# Tuning a nanobody against a bacterial DUF2442 protein

The target is a bacterial protein containing a DUF2442 domain, and the sequence here may be just one domain of it.

Target sequence: MLHEIVRVSALPKYRLKIEFRDGVSGTIDLSGELYGEVFRPLRDEAFFRQVKVDEFGAVAWPNGADLAPDALYAEITGAALPRRQPEPGSQEGPAPRR

The binder is a 124-residue nanobody (VHH), with both chains numbered sequentially rather than by an antibody scheme.

Starting nanobody: QVQLVESGGGLVQAGGSLTLSCVASGRTSSIYGMGWFRQAPGKEREFVAAIRSDGDYTNYADSVKGRFTISRDDAKNTVYLQMNSLKPEETAVYYCAAKVISLYLRFSESTLYWGQGTQVTVSS

A model of the two together, with the target as the first chain:
Amino acid sequence: MLHEIVRVSALPKYRLKIEFRDGVSGTIDLSGELYGEVFRPLRDEAFFRQVKVDEFGAVAWPNGADLAPDALYAEITGAALPRRQPEPGSQEGPAPRR
Amino acid sequence: QVQLVESGGGLVQAGGSLTLSCVASGRTSSIYGMGWFRQAPGKEREFVAAIRSDGDYTNYADSVKGRFTISRDDAKNTVYLQMNSLKPEETAVYYCAAKVISLYLRFSESTLYWGQGTQVTVSS
């Protein structure tokens, strides 16, 4: 079962406050992660503030940049991530696009 | 990469019911969730309902809560929209959408894929 996010709030310096339905909350710092075609536009503060919980329950921006709820929950709580298949072309952070 | 085919649209009298189906094919293992949007003439496309692939999350537009139900059949890669108590203002082209993600460690990029649309006409 994935953890449901009920609220996301943009904070200064490219941070997000995340609140989960079970009462867990925390802050995620993205300041070192905003590169590549999809994530670079988040450097614009006005665009960064357009973050929302989308129709599918994910933290997303209008251009398709996305943060998985289970990854956010694990980062905030220190819990282990659910088992996943190996990622194609494994990279740290967002994949660059040209 | 992902193809979506809608079916089940048609003409129905106000107060009636229809079931829409959407079959996903292609690289369906990357689908995070599927849902329905609709677009009436002269209006912007609007959200109707969504269900995540893990089955634990459903979401409905306020205007359809209690009358529409989204469900999925994992074995068939199919989502259904049961529409009851239909109103004339719900006449629209209904589009299936799939949110596909590419996960790169803790982050992802997502794309919405769209079906061709199916017409629903609710007569008074």

The site has two main parts. Target E55 and F56 are surrounded by the nanobody's framework and binding loops (CDRs). Nearby, CDR3 runs along the target strand holding G64 and D66 and reaches a hydrophobic patch of target L30, F39 and L67.

Every structure and effect on binding here is a prediction model's plausible guess, and none has been measured. Each variant mutates the best nanobody so far, the incumbent, and is compared with it.

## CDR3 and CDR1

Q: In CDR3, L103 has no steady contact and L105 rests on target E92. What does L103Q/L105E do?

A: Predicted affinity rises, and this variant becomes the incumbent. Q103 still has no steady partner and E105 only grazes target A68, so contacts explain little. Polar side chains may simply suit these positions better than leucines.

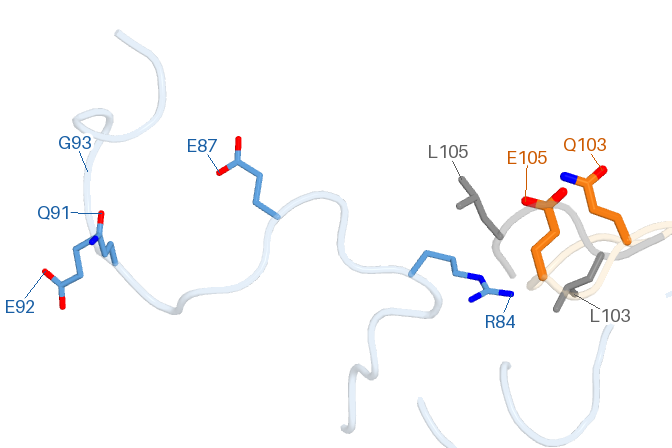
L103Q/L105E near target R84, E87 and E92, with old side chains gray, new ones orange and target residues blue. The close-ups each come from a single predicted structure, whose polar contacts are dashed; some don't hold up in repeat predictions, and the text doesn't count them.

Q: CDR3's E109 lies against target V38. How does E109W fare?

A: Predicted affinity falls sharply, and no reliable pose emerges. A bulky, uncharged ring may be hard to accommodate here.

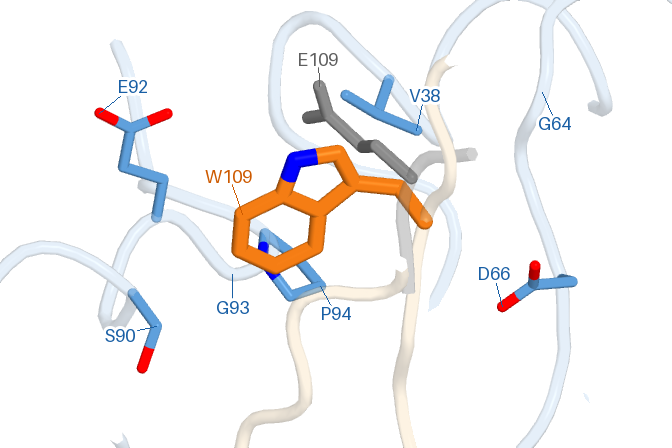
E109W with target V38, G64 and D66.

Q: In CDR1, S30 has no steady contact and M34 skims target F56. What comes of S30N/M34T?

A: Predicted affinity is essentially unchanged, and the incumbent stays. N30 brushes target E87 and T34 still skims target F56, so both positions seem peripheral.

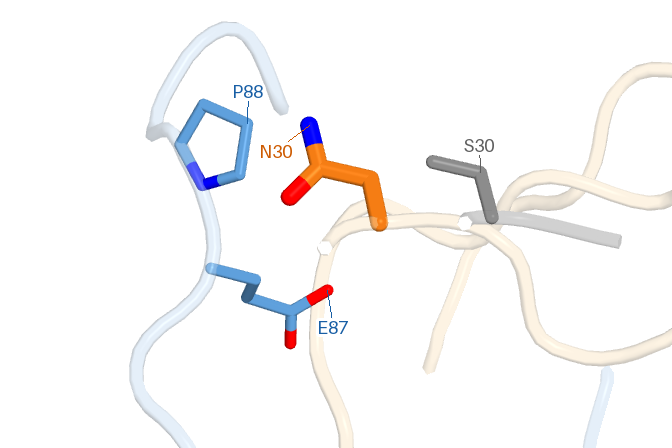
S30N with target E87 and P88.

## Around target F56 and along CDR3

Q: CDR1's G35 grazes target F56, while CDR2's Y57 covers target E4, F56 and G57. What about G35I/Y57I?

A: Predicted affinity decreases. I35 does press on target F56, but I57 makes only glancing contacts. Binder Y32, F37 and L112 also lose packing, though R106 gains a hydrogen bond to target D29's backbone. Crowding at 35 or the missing ring at 57 could be responsible.

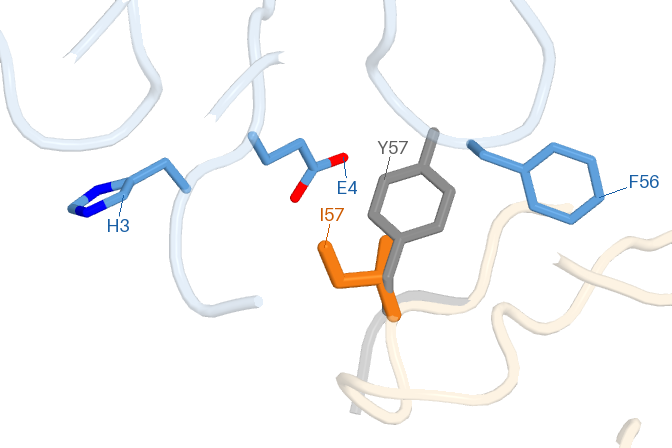
Y57I near target H3, E4 and F56, with the old binder laid onto the new pose.

Q: CDR2's A50 touches target F56, and CDR3's F107 sits on target L30, E33, F39 and L67. Where does A50L/F107R lead?

A: To lower predicted affinity, with a shifted pose. L50 contacts target E55 and F56. R107 hydrogen-bonds to target E33 and Y35 but leaves L30 and L67. Polar bonds may be poor compensation for hydrophobic cover, although L50 could contribute too.

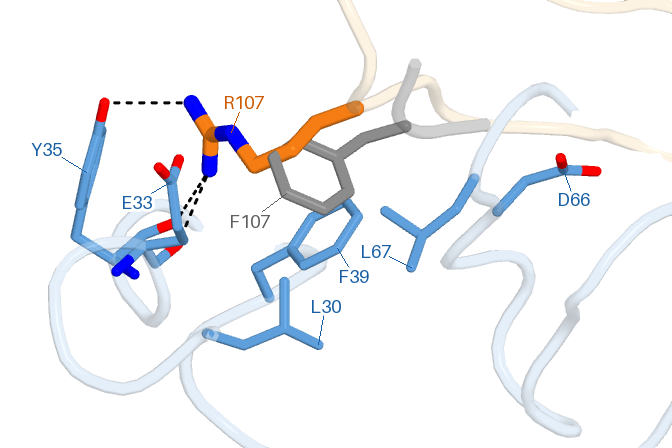
F107R with target L30, E33, Y35, F39 and L67.

Q: E105 grazes target A68. Its CDR3 neighbor R106 forms salt bridges with target E33 and E75 and a backbone hydrogen bond with A68. What follows from E105I/R106N?

A: A large fall in predicted affinity. The pose moves, and both new residues merely brush target L81. Losing the positive charge between the target's glutamates is a plausible cause, but it is not tested alone.

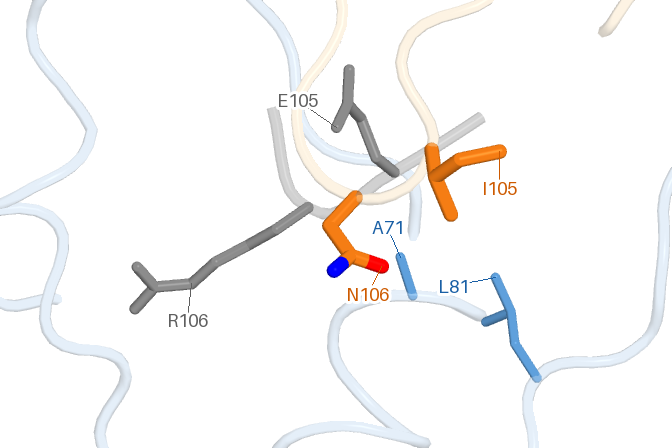
E105I/R106N near target A71 and L81, with the old binder laid onto the new pose.

Q: M34 skims target F56 and E109 rests on target V38. What happens with M34T/E109W?

A: Predicted affinity is much lower. T34 keeps its light touch, and W109 lies on target V38, Q91 and G93. Tryptophan is the likely cause despite this packing, since E109W alone also loses heavily and M34T appeared in a neutral variant.

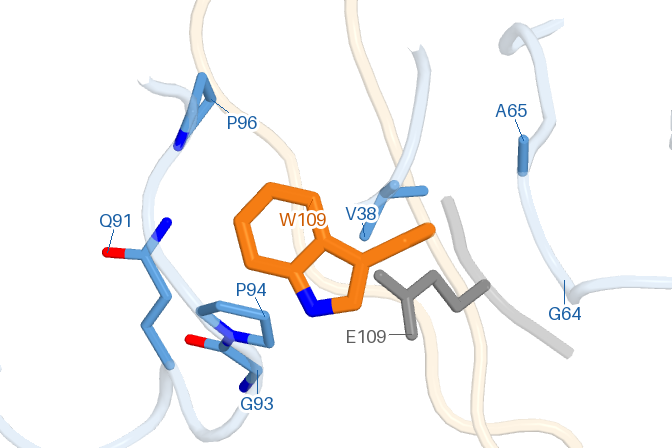
E109W with target V38, Q91 and G93.

Q: CDR1's Y32 leans on target F56 and A58, while CDR3's Y104 has no steady contact in the incumbent. What is the effect of Y32G/Y104L?

A: Predicted affinity increases, making this the incumbent. G32 has no steady contact, and L104 meets target R84. Binder D54 in CDR2 now packs and hydrogen-bonds with target M1, while binder S110 loses its hydrogen bond to target D66. Removing bulk may let the loops settle differently, but neither mutation can be credited separately.

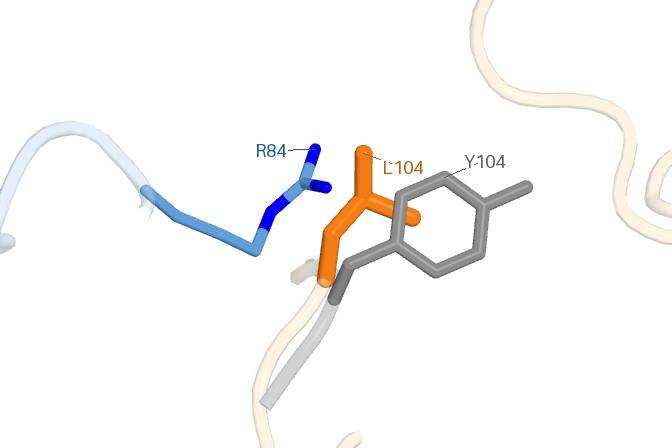
Y104L with target R84.

## The target's G64 strand and N-terminus

Q: CDR3's S110 pairs backbones with target G64, makes a further hydrogen bond to that backbone, and touches target D66. How does S110V compare?

A: Predicted affinity falls steeply. V110 keeps the backbone pairing and the packing, but the further bond disappears. Valine has no hydroxyl, which this polar spot appears to need.

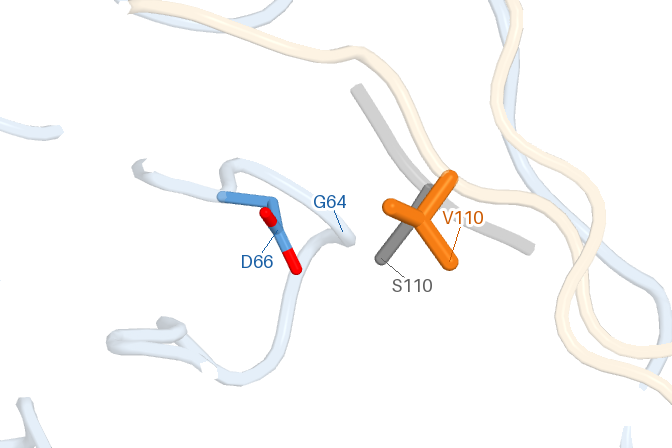
S110V with target G64 and D66.

Q: CDR2's G55 just reaches target M1. What does G55Y bring?

A: Predicted affinity decreases greatly. Y55 lies on target L2 and E4, but binder R52 loses its packing on target M1 and binder D54 its hydrogen bonds there. Glycine probably allows a loop shape or close approach that tyrosine prevents.

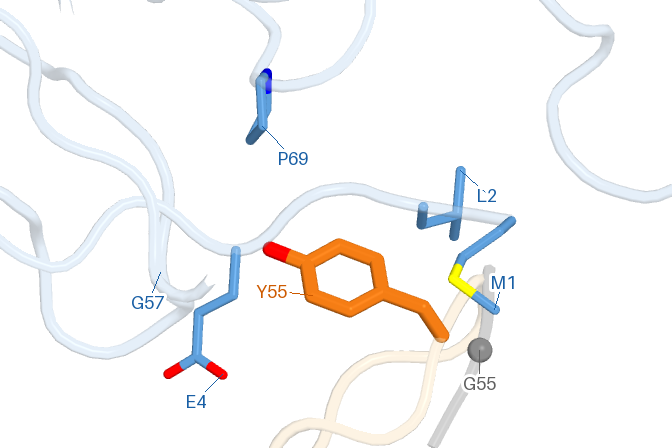
G55Y with target M1, L2 and E4.

Q: CDR2's R52 touches target M1 and F56 and hydrogen-bonds to the latter's backbone. R52K retains the charge; what is the result?

A: Predicted affinity is far lower. K52 contacts only target M1, and binder D54 loses its backbone pairing with that residue. Arginine's flat, hydrogen-bonding guanidinium group seems to offer more than charge.

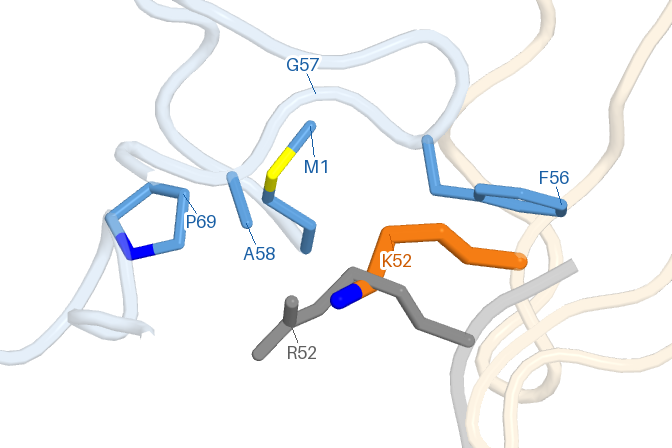
R52K with target M1, F56 and G57.

## The hydrophobic patch and its CDR2 counterpart

Q: F107 occupies the patch formed by target L30, E33, F39 and L67. How does F107W turn out?

A: Predicted affinity is higher, and the variant takes over as incumbent. In a shifted pose, W107 leaves target E33, keeps the other partners and reaches A71 and L72. The larger ring probably buries more hydrophobic surface. Binder L104 now meets target F39, and S110 trades its extra bond to target G64 for one to D66. Binder D54 gives up part of its hold on target M1.

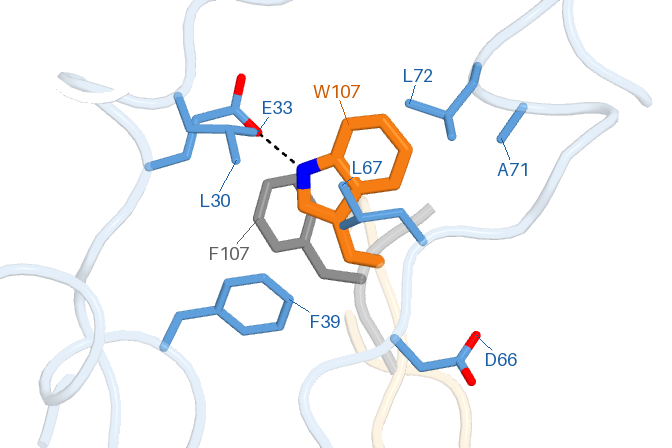
F107W with target L30, F39, L67, A71 and L72.

Q: Y57 now spans target M1, E4, F56 and G57. What happens with Y57S?

A: Predicted affinity falls a long way. S57 only brushes target L2, the pose changes, and binder W107 slips off target A71 and L72 toward E33. The broad tyrosine ring may help orient the whole nanobody.

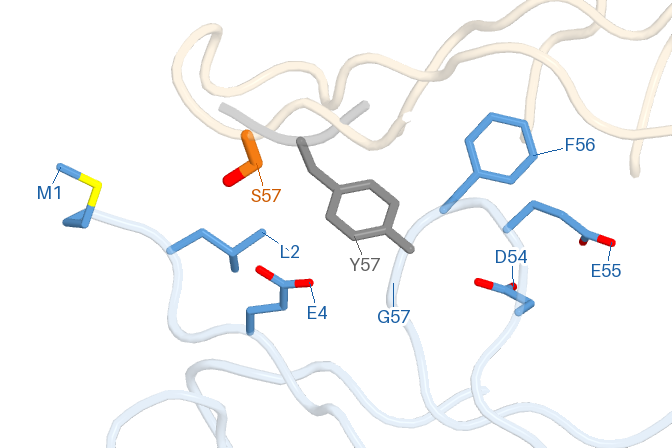
Y57S with target M1, L2, E4, F56 and G57.

Q: Q103 grazes target R84, and E105 hydrogen-bonds to it through the binder's backbone. What does Q103G/E105N do?

A: It brings a large decrease in predicted affinity. G103 has no steady contact, and N105 moves to target L81. The altered pose adds backbone bonds to target M1 and A68, but binder L104 leaves target F39 and W107 leaves target A71 and L72. A more flexible CDR3 or the lost charge might be responsible.

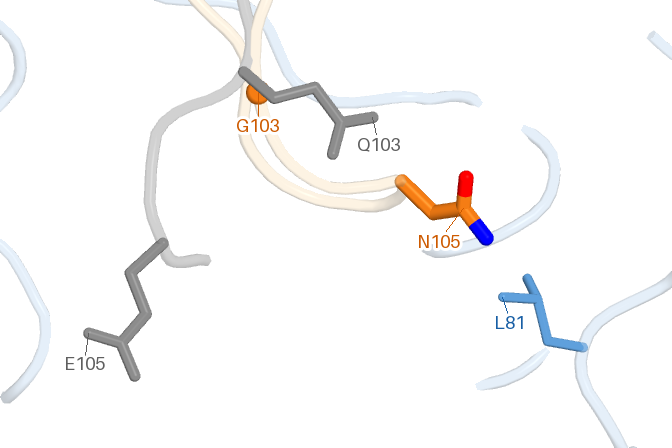
Q103G/E105N near target L81, with the old binder laid onto the new pose.

Q: R52 rests on target M1, and R106 forms salt bridges with target E33 and E75. How does R52G/R106Y fare?

A: Much lower predicted affinity results. G52 has no steady partner, while Y106 touches target A71 and pairs backbones with A68. The pose shifts, giving binder Y57 new hydrogen bonds but costing L104 and W107 hydrophobic contacts. Both the lost salt bridges and the lost R52 side chain probably matter.

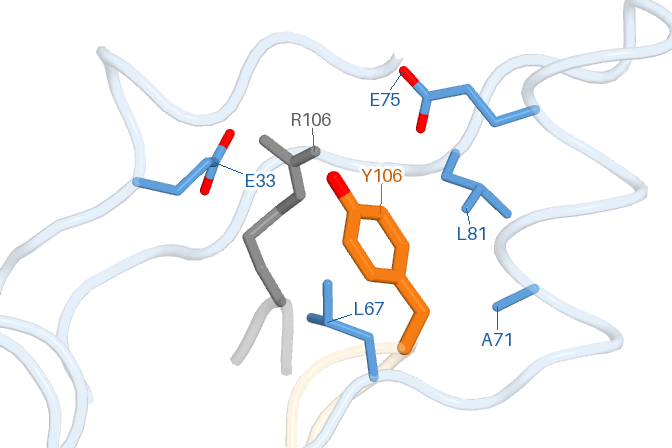
R106Y near target E33, A71 and E75, with the old binder laid onto the new pose.

Q: Y57 covers target M1, E4, F56 and G57. What if another ring replaces it, in Y57H?

A: Predicted affinity falls, though less than with serine. The nanobody shifts, H57 sits on target L2 and E4, and binder R52 and D54 lose contacts with target M1. A smaller, more polar ring seems only a partial substitute.

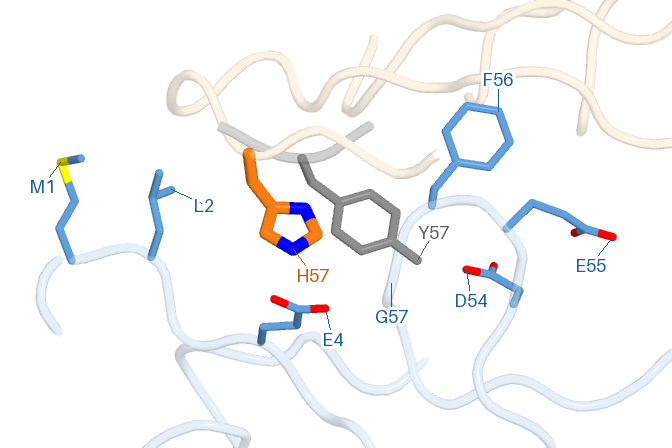
Y57H with target M1, L2, E4 and F56.

Q: L104 touches target F39, and R106 bridges target E33 and E75. What comes of L104I/R106G?

A: Predicted affinity decreases sharply. Neither new residue holds a steady contact. In the changed pose, binder D54 grips target M1 more closely, but W107 loses target A71 and S110 its bond to target D66. The missing salt bridges are again suspect, though isoleucine's branching may also disturb the loop.

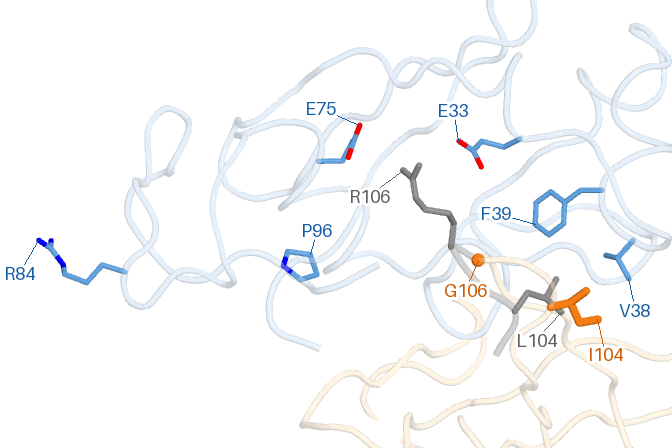
L104I/R106G with target E33, F39 and E75.

Q: A50 and Y57 both contact target F56, with Y57 extending to target M1, E4 and G57. What is the outcome of A50H/Y57H?

A: Predicted affinity is far lower, with no dependable pose. Y57H alone costs less, so H50 likely adds to the loss, perhaps by crowding target F56.

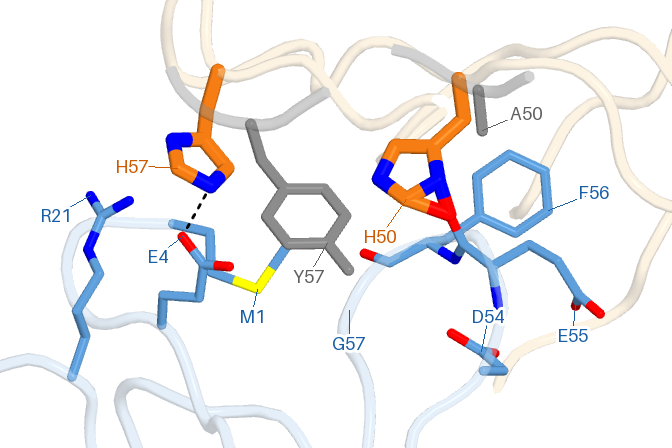
A50H/Y57H with target E4, E55 and F56.

Q: CDR3's K99 forms salt bridges with target D54 and D66 and touches F56. W107 covers target L30, F39, L67, A71 and L72. What does K99V/W107D do?

A: Predicted affinity falls heavily, and the model finds no convincing pose. Valine cannot pair with the target's aspartates, and D107 brings negative charge to a hydrophobic patch beside glutamates. Either could be enough.

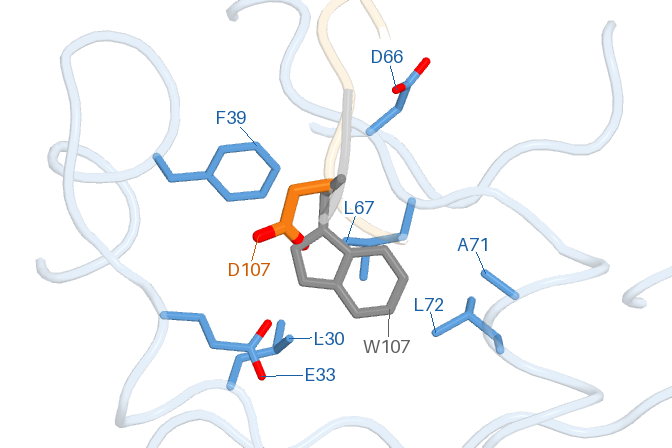
W107D with target L30, F39, L67, A71 and L72.

## What the target wants

The best design overall carries Y32G/L103Q/Y104L/L105E/F107W. Its predicted affinity is much higher than the starting nanobody's, and its interface is modelled with confidence.

Final nanobody: QVQLVESGGGLVQAGGSLTLSCVASGRTSSIGGMGWFRQAPGKEREFVAAIRSDGDYTNYADSVKGRFTISRDDAKNTVYLQMNSLKPEETAVYYCAAKVISQLERWSESTLYWGQGTQVTVSS

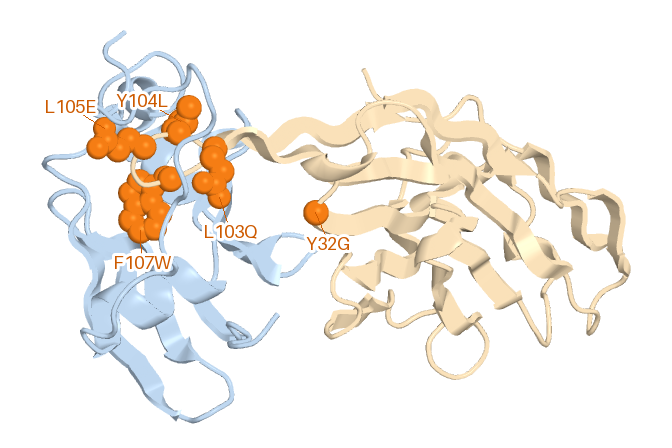
The final complex, with the target pale blue, the binder pale orange and side chains that differ from the start as orange spheres.

The predictions favor a large aromatic at binder position 107, with tryptophan the best tried, covering target L30, F39, L67, A71 and L72. Around it, they favor positive charges facing the target's acids: binder R106 for target E33 and E75, and binder K99 for target D54 and D66, although neither is mutated alone. Binder S108 and S110 pair with the target's G64–D66 backbone, and 110 prefers a small hydroxyl side chain.

On the other side, the predictions favor tyrosine at binder 57, arginine at 52 and glycine at 55, holding CDR2 against the target's N-terminus and F56. Binder F37, F47 and N59 cradle target E55, and small residues at binder 35 and 50 appear to leave room for target F56. The pairs Q103/E105 and G32/L104 each help as a unit.

The modelled results argue against tryptophan at binder 109, charge at 107, a smaller side chain at 57, and even the conservative R52K. New local contacts are not enough: several variants gain them while losing others elsewhere, and their predicted affinity falls.